# An antibody Fv against the strands of Symbiodinium HERC1

A phenylalanine projects from a strand of the target, HERC1 protein from an unclassified Symbiodinium, and both chains of the starting antibody Fv gather around it. Every structure and outcome here is computed, and none comes from a measurement.

Target sequence: MSMPVWCDKDLTIGARGTYRLNSDGTVVRDSEPSGDEDLHLKDDGTGLEEDPVKTTSIRHEGTWQALEEEGKVSVNFRTTIRTKSDGQTVSEGTNMFETLQWRGDAFED

Starting Fv: VH: EVQLVESGGGLVKPGGSLKLSCAASGFSILYYFMSWVRQTPEKRLEWVAMILPLISEAYYPDSVKGRFTISRDNAKNTLYLQMSSLRSEDTAMYYCARLTDNNAFEYWGQGTLVTVSS VL: DIQMTQSPASQSASLGESVTITCLASQTIENYLAWYQQKPGKSPQLLIYAASNLADGVPSRFSGSGSGTKFSFKISSLQAEDFVSYYCQQVFKTPFTFGGGTKLEIK

Predicted complex (target, then binder):
Amino acid sequence: MSMPVWCDKDLTIGARGTYRLNSDGTVVRDSEPSGDEDLHLKDDGTGLEEDPVKTTSIRHEGTWQALEEEGKVSVNFRTTIRTKSDGQTVSEGTNMFETLQWRGDAFED
Amino acid sequence: EVQLVESGGGLVKPGGSLKLSCAASGFSILYYFMSWVRQTPEKRLEWVAMILPLISEAYYPDSVKGRFTISRDNAKNTLYLQMSSLRSEDTAMYYCARLTDNNAFEYWGQGTLVTVSS
Amino acid sequence: DIQMTQSPASQSASLGESVTITCLASQTIENYLAWYQQKPGKSPQLLIYAASNLADGVPSRFSGSGSGTKFSFKISSLQAEDFVSYYCQQVFKTPFTFGGGTKLEIK
Repeated sequence: MSMPVWCDKDLTIGARGTYRLNSDGTVVRDSEPSGDEDLHLKDDGTGLEEDPVKTTSIRHEGTWQALEEEGKVSVNFRTTIRTKSDGQTVSEGTNMFETLQWRGDAFED
Repeated sequence: EVQLVESGGGLVKPGGSLKLSCAASGFSILYYFMSWVRQTPEKRLEWVAMILPLISEAYYPDSVKGRFTISRDNAKNTLYLQMSSLRSEDTAMYYCARLTDNNAFEYWGQGTLVTVSS
Repeated sequence: DIQMTQSPASQSASLGESVTITCLASQTIENYLAWYQQKPGKSPQLLIYAASNLADGVPSRFSGSGSGTKFSFKISSLQAEDFVSYYCQQVFKTPFTFGGGTKLEIK
């Protein structure tokens, strides 16, 4: 089988997180919570306040495709899954889009 | 050199339809996230459509979902926006734009004006 | 949808001064924020991508900072050509929303 060199490996891209691009065209991005994901706009619109239940993990799921340029990959994350400190998971539809460039042994940040 | 040139704007009555075109050169639109962005008379910028590289999957804000359709003709290297059920609030300058590797719209056309009025 | 609140809506300043424009996101957008300049009658032009990186050919008097939900854009040593409009945009997730804009006017 002739698969791209970036397939089926855990690949860290800077502070974005750890990516895994599977040979079936799926991709996962696992990110470290920073605390910002627990902020929300106050009901009265006067600023941001912190959720009392902390996010302990973040996973983005989607698909990837190789593009015309050598080593260039498009990524579309369609689902974000956050695990909370109380053990609940929150899954939501998201539409995040990235273009990645392979540089020999890693993707550029 | 990357260039984007929009056309097809004009005056249309409410409830009408219009199809915008964006001729691209210097790159293949098949391999990029391509979008339409509009600017209202009040100078508000609104993203209104994007089509994915390689596949025909598309995304829209709720304000135009069901009324606007983005598409492309790869042989002509041309992006389209089919607009229907037009409303006065759709009056705007419509820009074609390409999302680049650094997650920003670096390339824009000159725009084409759509006026929706009785 | 992610709301982008840009302030101020307008700002007066003199040549050689510095100005700061802010954008507040209603939820985290990490560093997926762009800043654009728009001259009258022209399409927007990219100045800053990924919150802090200058686009090619953009003068060093322009800068951006921030991450998560709060972002700042600064013009140092204002030149005559800088008295135009500026917009932020999040490109984190669709819909890719813009701030309301800031018109910079010469005193």

Numbering runs sequentially along each chain. Binder residues are marked heavy-chain or light-chain, and each mutant is compared with the incumbent, the best design so far.

## The loops around target Phe97 and Leu67

Will heavy-chain Tyr31Leu/Ile55Glu with light-chain Thr94Glu let the binder engage the target more strongly?

Result: No, far less strongly, by prediction. In the incumbent, light-chain Thr94 hydrogen-bonds to target Asn95 and rests against Phe97. Heavy-chain Tyr31 covers target Leu67 and Glu68, while heavy-chain Ile55 grazes target Gln65 and Arg78. The mutant has no reliable pose. A charge beside target Phe97 may be costly, but no single substitution can be blamed.

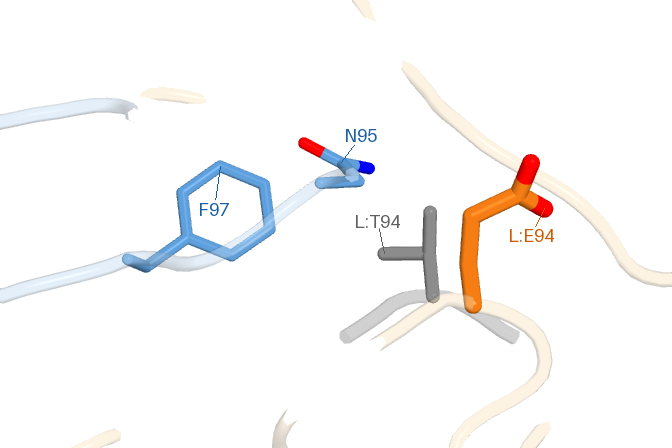
Light-chain Thr94Glu beside target Asn95 and Phe97, with the old side chain gray, the new one orange and target residues blue. Throughout, dashed lines are the polar contacts of just the one model drawn; only those that persist from model to model count as bonds in the text.

Is heavy-chain Leu54Trp/Tyr59Leu/Asn103His with light-chain Tyr32Leu expected to enhance or reduce affinity?

Result: It is expected to reduce it greatly. Two hydrogen-bonding rings go at once: heavy-chain Tyr59, which reaches target Asn76 and Arg78, and light-chain Tyr32, which reaches target Glu98. Tryptophan may also crowd target Gln65 and Leu67, where heavy-chain Leu54 sits. Heavy-chain Asn103 has only glancing contacts to lose. The mutant cannot be placed with confidence.

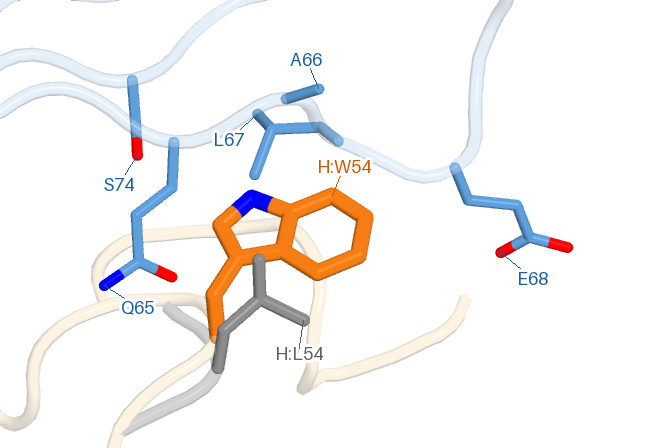
Heavy-chain Leu54Trp, overlaid on the incumbent's pose, near target Gln65 and Leu67.

May I ask whether heavy-chain Leu54Ile is bad news for binding?

Result: Yes, predicted binding is far worse. The leucine, in CDR-H2, lies against target Gln65 and Leu67. Isoleucine is similarly hydrophobic but branches closer to the backbone. No dependable pose emerges in this background, and the contacts do not explain so large an effect.

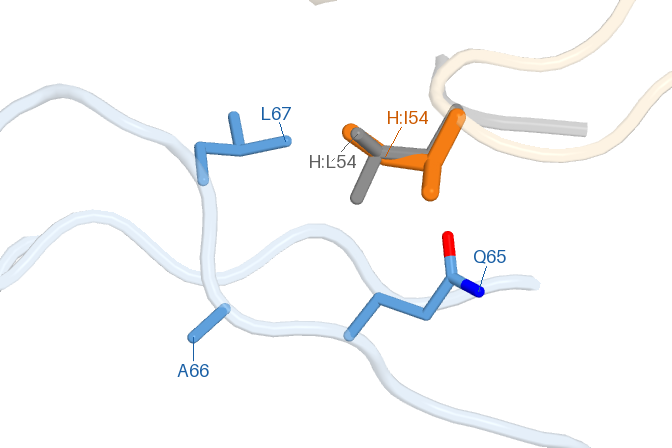
Heavy-chain Leu54Ile beside target Gln65, Ala66 and Leu67.

Will heavy-chain Pro53Trp with light-chain Thr28Tyr/Tyr32Trp strengthen the binder's hold?

Result: No, the modelled hold is much weaker. Heavy-chain Pro53 meets target Leu67, light-chain Thr28 meets target Asp36 and Glu37, and light-chain Tyr32 bonds to target Glu98. All three substitutions add bulk where the surfaces already touch, so crowding is plausible, though there is no trustworthy pose to show it.

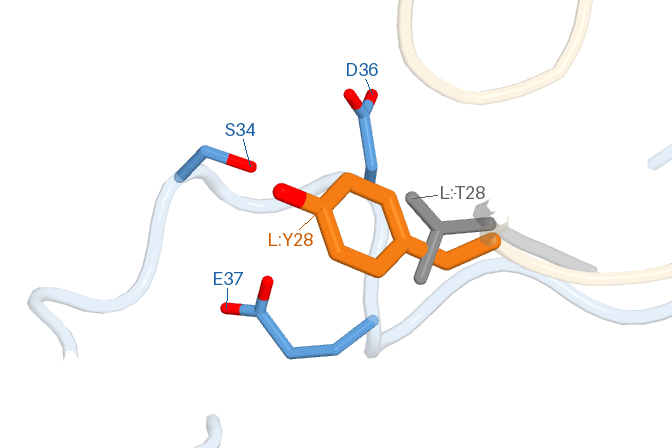
Light-chain Thr28Tyr, overlaid near target Ser34, Asp36 and Glu37.

Should heavy-chain Tyr31Leu/Leu54Ile with light-chain Lys93Leu/Thr94Tyr raise or lower affinity?

Result: It is expected to lower it sharply. The incumbent's CDR-L3 runs along a target strand, with light-chain Lys93 against target Thr94 and light-chain Thr94 bonded backbone to backbone with target Asn95. A bulky tyrosine might disturb that pairing. However, both heavy-chain substitutions also alter neighbours of target Leu67, and the mutant's placement is uncertain.

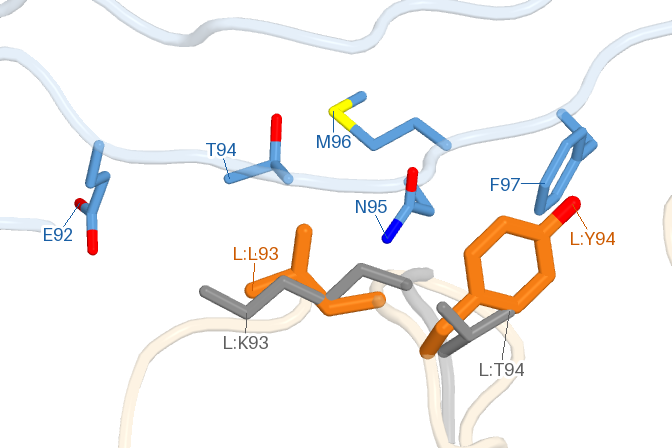
Light-chain Lys93Leu/Thr94Tyr, overlaid near target Thr94, Asn95 and Phe97.

Is heavy-chain Tyr31Arg/Phe33Leu/Tyr59Leu bad news for binding?

Result: Yes, very bad news in the prediction. Heavy-chain Phe33 and Tyr59 both press on target Phe97, and leucines may cover that ring less fully. The arginine could in principle pair with target Glu68, which heavy-chain Tyr31 touches, but no credible pose supports this.

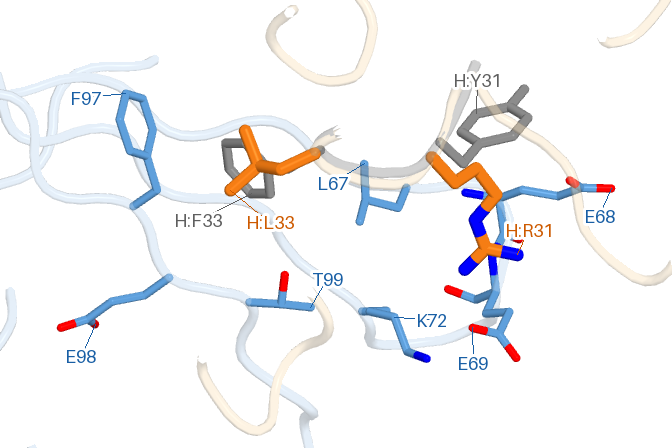
Heavy-chain Tyr31Arg/Phe33Leu, overlaid near target Leu67, Glu68 and Phe97.

## CDR-H3 and target Lys72

Will heavy-chain Asp101Asn make the binder engage more strongly?

Result: No, far less strongly, as computed. The aspartate forms a salt bridge with target Lys72 and touches Thr99. Asparagine keeps nearly the same shape without the charge, yet the mutant finds no convincing pose. This suggests that the negative charge itself matters.

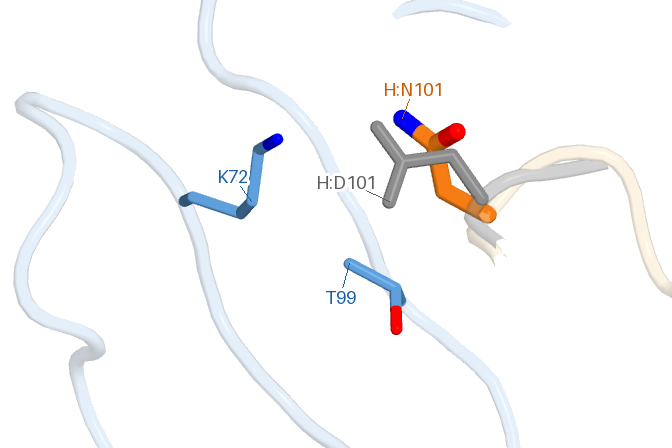
Heavy-chain Asp101Asn, overlaid near target Lys72 and Thr99.

Is heavy-chain Tyr31Pro/Leu54Phe/Asp101Phe expected to be affinity-enhancing or affinity-reducing?

Result: It is expected to be strongly reducing. Phenylalanine cannot replace the salt bridge to target Lys72, and the other substitutions reshape two contacts with target Leu67. The new contacts are unresolved, but the lost charge may be enough to account for the drop.

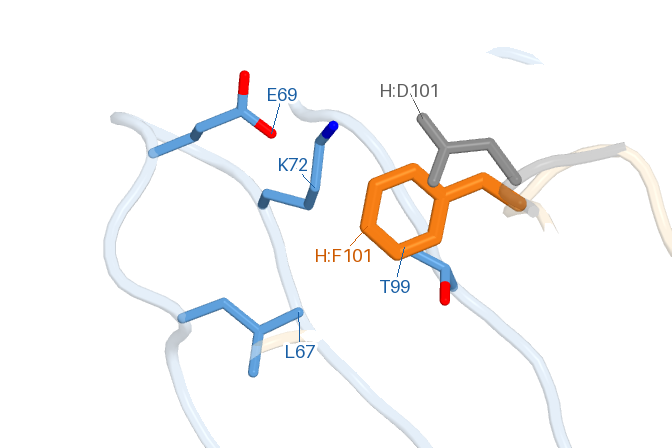
Heavy-chain Asp101Phe, overlaid near target Glu69, Lys72 and Thr99.

Does heavy-chain Tyr31Pro/Tyr32Asn/Glu57Asp/Asp101Tyr spell trouble for binding?

Result: Yes, predicted binding falls steeply. Target Lys72 again loses its acidic partner. Heavy-chain Glu57, which pairs with target Arg78, is shortened, and the CDR-H1 tyrosines facing target Leu67 through Glu69 are removed. With four substitutions and no secure pose, their shares cannot be separated.

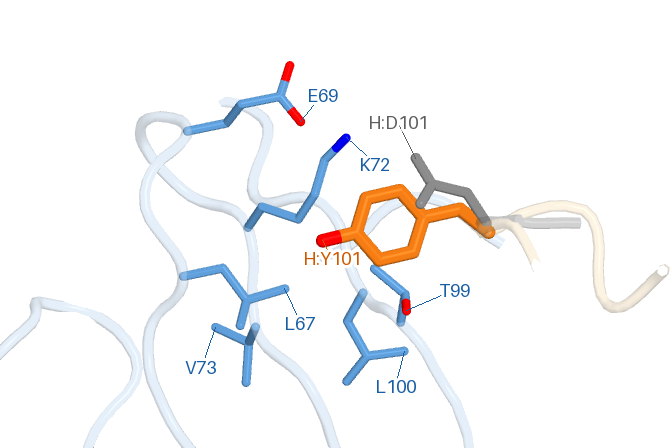
Heavy-chain Asp101Tyr, overlaid near target Lys72, Val73 and Thr99.

## CDR-L3, CDR-H2 and the target strand bearing Phe97

Will heavy-chain Ser28Arg/Ser56Asp with light-chain Phe92Tyr/Lys93Gln tighten binding?

Result: Yes, binding is predicted to be tighter, and this mutant replaces the starting design as incumbent. Neither serine has a steady target contact. Heavy-chain Arg28 now brushes target Glu68, while heavy-chain Asp56 still has no regular partner. Light-chain Tyr92 and Gln93 retain the contacts with target Met96 and Thr94, respectively.

Elsewhere, heavy-chain Tyr31 leaves target Leu67, and light-chain Thr94 loses one hydrogen bond to target Asn95. A positive charge near the acidic target loop may help, but the contacts give no clear explanation.

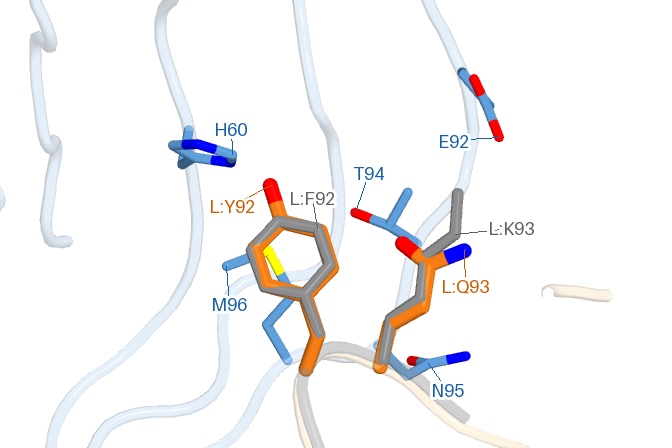
Light-chain Phe92Tyr/Lys93Gln beside target Thr94, Asn95 and Met96.

Is heavy-chain Tyr59Phe expected to enhance or reduce affinity?

Result: It is expected to do neither, so the incumbent stays. The hydrogen bond to target Asn76 disappears, while the ring still lies against target Asn95 and Phe97. The hydroxyl therefore seems to contribute little.

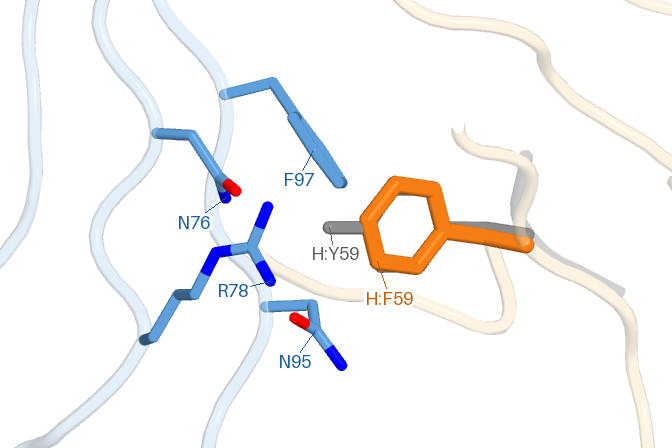
Heavy-chain Tyr59Phe among target Asn76, Arg78, Asn95 and Phe97.

Might heavy-chain Leu52Arg be bad news for the binder?

Result: Yes, its computed binding is far poorer. The leucine belongs to the hydrophobic cluster around target Phe97. Arginine is longer and costly to bury without an acidic partner, which may be why no well-defined complex is obtained.

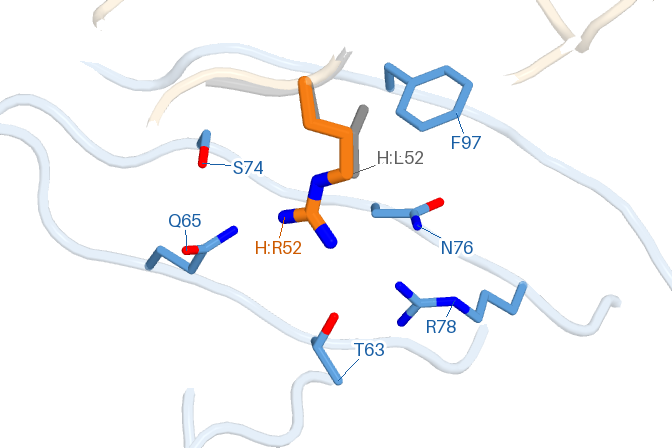
Heavy-chain Leu52Arg, overlaid near target Asn76, Arg78 and Phe97.

Will heavy-chain Tyr59Lys let the binder engage more strongly?

Result: No, much less strongly in the model. Lysine keeps contact with target Asn95 and Phe97 and hydrogen-bonds to Asn95 in place of Asn76. Packing even increases elsewhere, at target Lys72 and Asn95. However, the new positive charge sits close to target Arg78. Since phenylalanine is tolerated here, repulsion, loss of the ring or both probably outweigh the added contacts.

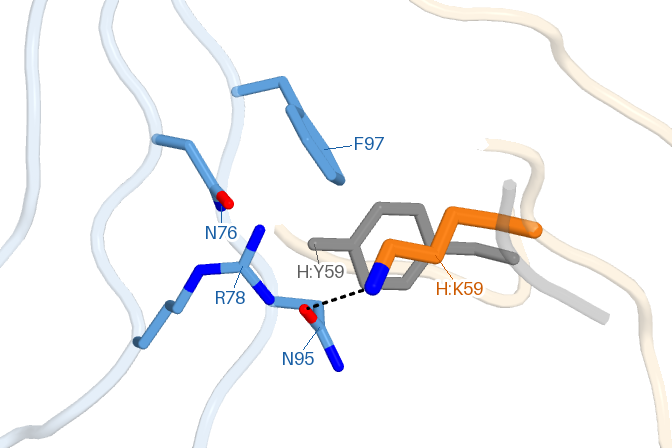
Heavy-chain Tyr59Lys among target Asn76, Arg78, Asn95 and Phe97.

## The target loop from Leu67 to Glu69

Should heavy-chain Tyr31Asn raise or lower affinity?

Result: It is expected to raise it, and the mutant becomes the incumbent. Both tyrosine and asparagine touch and hydrogen-bond to target Glu68, so the contacts alone do not explain the gain. A compact polar side chain may fit this charged loop more easily.

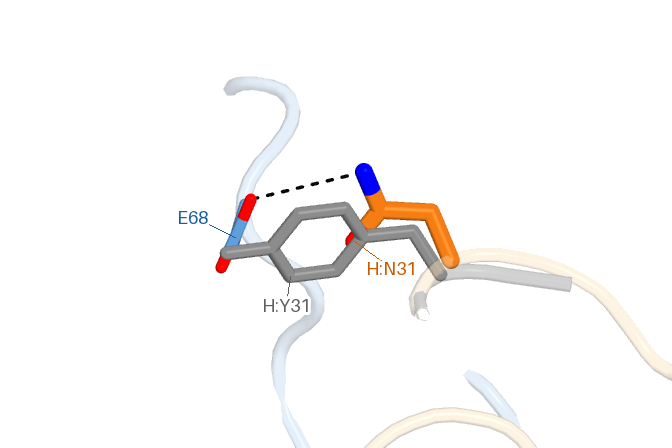
Heavy-chain Tyr31Asn beside target Glu68.

Is heavy-chain Leu30Ile/Leu54Val with light-chain Tyr92Glu/Phe96Tyr bad news for binding?

Result: Yes, predicted binding is weaker. Heavy-chain Val54 only skims target Leu67, where leucine sits snugly, and heavy-chain Pro53 loses its contact there too, so valine may be too short. Light-chain Tyr96 touches target Phe97 more lightly than phenylalanine does. Light-chain Glu92 stays against target Met96, though a charge may suit that nonpolar neighbour poorly. Heavy-chain position 30 remains marginal.

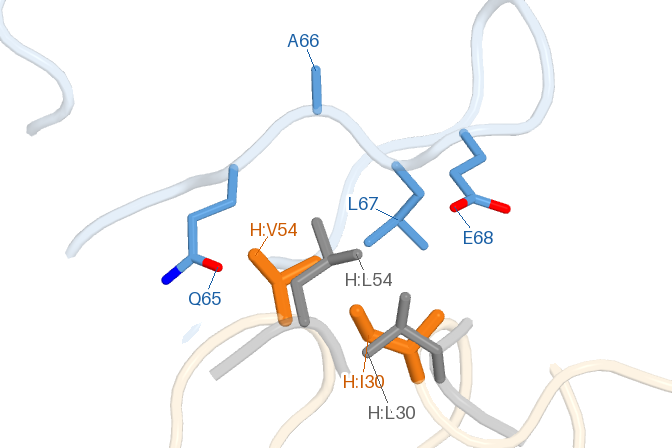
Heavy-chain Leu30Ile/Leu54Val beside target Gln65, Leu67 and Glu68.

Will heavy-chain Tyr32Arg/Leu54Ile with light-chain Phe96Tyr strengthen the binder's hold?

Result: Yes, the predicted hold is stronger, and all three substitutions enter the incumbent. Where tyrosine only grazes target Glu69 and Lys72, heavy-chain Arg32 forms a salt bridge with the glutamate, despite the lysine's like charge nearby. Heavy-chain Ile54 keeps contact with target Leu67, heavy-chain Phe33 gains one with target Glu98, and light-chain Tyr96 again eases off target Phe97.

The salt bridge is a plausible contributor, but it is not tested alone. Heavy-chain Leu54Ile, very damaging by itself in the starting design, is accommodated here, so its effect apparently depends on its surroundings.

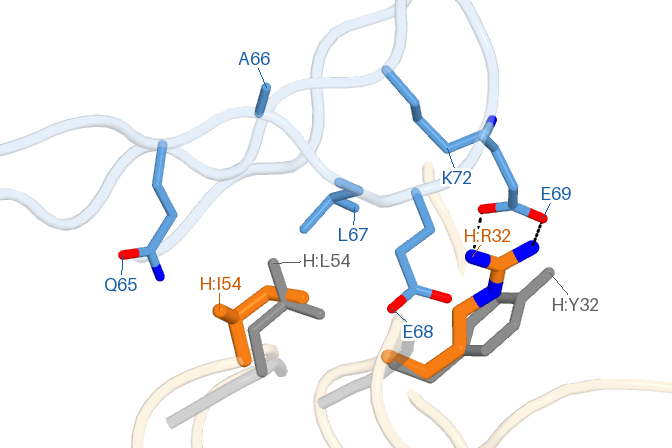
Heavy-chain Tyr32Arg/Leu54Ile beside target Leu67, Glu69 and Lys72.

## Target Arg78, Lys72 and Arg29

Is heavy-chain Glu57Val/Asp101Glu with light-chain Gln93Ala expected to enhance or reduce affinity?

Result: A large reduction is expected. Valine cannot form the salt bridge to target Arg78, glutamate lengthens the partner of target Lys72, and alanine offers less surface to target Thr94. The mutant's pose is too uncertain to show which matters most.

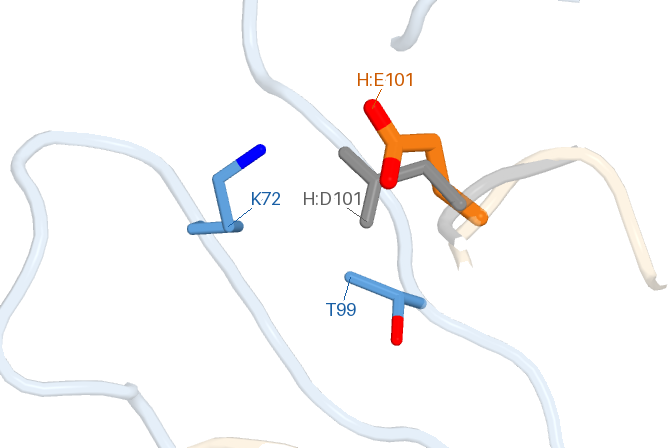
Heavy-chain Asp101Glu, overlaid near target Lys72 and Thr99.

Does heavy-chain Arg32Gly/Tyr59Leu with light-chain Thr28Asp/Glu30Leu mean bad news for binding?

Result: Yes, modelled binding is far weaker. Glycine gives up the salt bridge to target Glu69, and light-chain Leu30 gives up the one to target Arg29. A ring against target Phe97 also goes, and aspartate replaces a threonine next to the acidic target Asp36 and Glu37. Any of these could hurt, and no reliable pose remains.

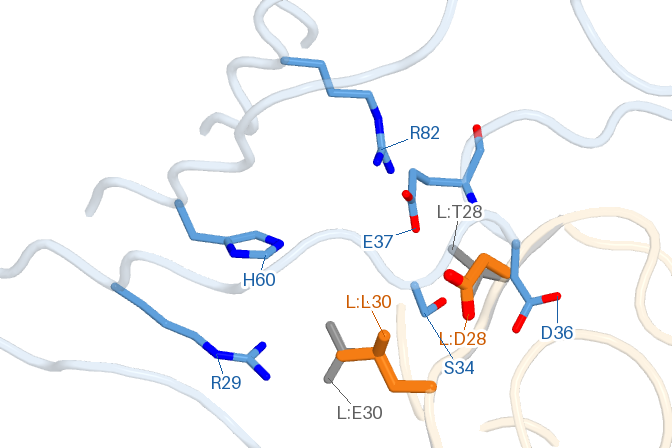
Light-chain Thr28Asp/Glu30Leu, overlaid near target Arg29, Asp36 and Glu37.

## The whole interface

The best design carries heavy-chain Ser28Arg/Tyr31Asn/Tyr32Arg/Leu54Ile/Ser56Asp and light-chain Phe92Tyr/Lys93Gln/Phe96Tyr. It is predicted to bind far better than the start, and its interface is modelled with confidence.

Final Fv: VH: EVQLVESGGGLVKPGGSLKLSCAASGFRILNRFMSWVRQTPEKRLEWVAMILPIIDEAYYPDSVKGRFTISRDNAKNTLYLQMSSLRSEDTAMYYCARLTDNNAFEYWGQGTLVTVSS VL: DIQMTQSPASQSASLGESVTITCLASQTIENYLAWYQQKPGKSPQLLIYAASNLADGVPSRFSGSGSGTKFSFKISSLQAEDFVSYYCQQVYQTPYTFGGGTKLEIK

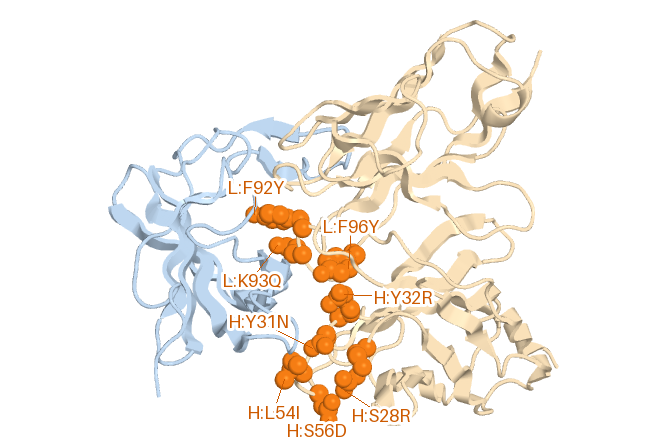
The final complex, with the target pale blue, the binder pale orange and side chains that differ from the start as orange spheres.

What does this target want from a binder? The predictions favor a hydrophobic enclosure for target Phe97, made by heavy-chain Phe33, Met50, Leu52 and an aromatic residue at 59, where tyrosine and phenylalanine serve about equally. Alongside it, the small light-chain Thr94 pairs with the backbone of target Asn95, and light-chain Tyr32 bonds to target Glu98. Target Leu67 is covered by heavy-chain Pro53 and, depending on background, leucine or isoleucine at 54.

Around that core, the predictions favor complementary charges. Heavy-chain Asp101 opposite target Lys72 has the most direct support. Heavy-chain Glu57 and light-chain Glu30 pair with target Arg78 and Arg29, though both are changed only in combinations. In the final model, heavy-chain Arg28 and Arg32 form salt bridges with target Glu68 and Glu69, while the compact heavy-chain Asn31 bonds to that loop's backbone.

The predictions argue against positive charge at heavy-chain 52 or 59 and against neutralizing heavy-chain 101. More tentatively, they disfavor adding bulky rings where the surfaces already meet or trading the rings around target Phe97 for leucine.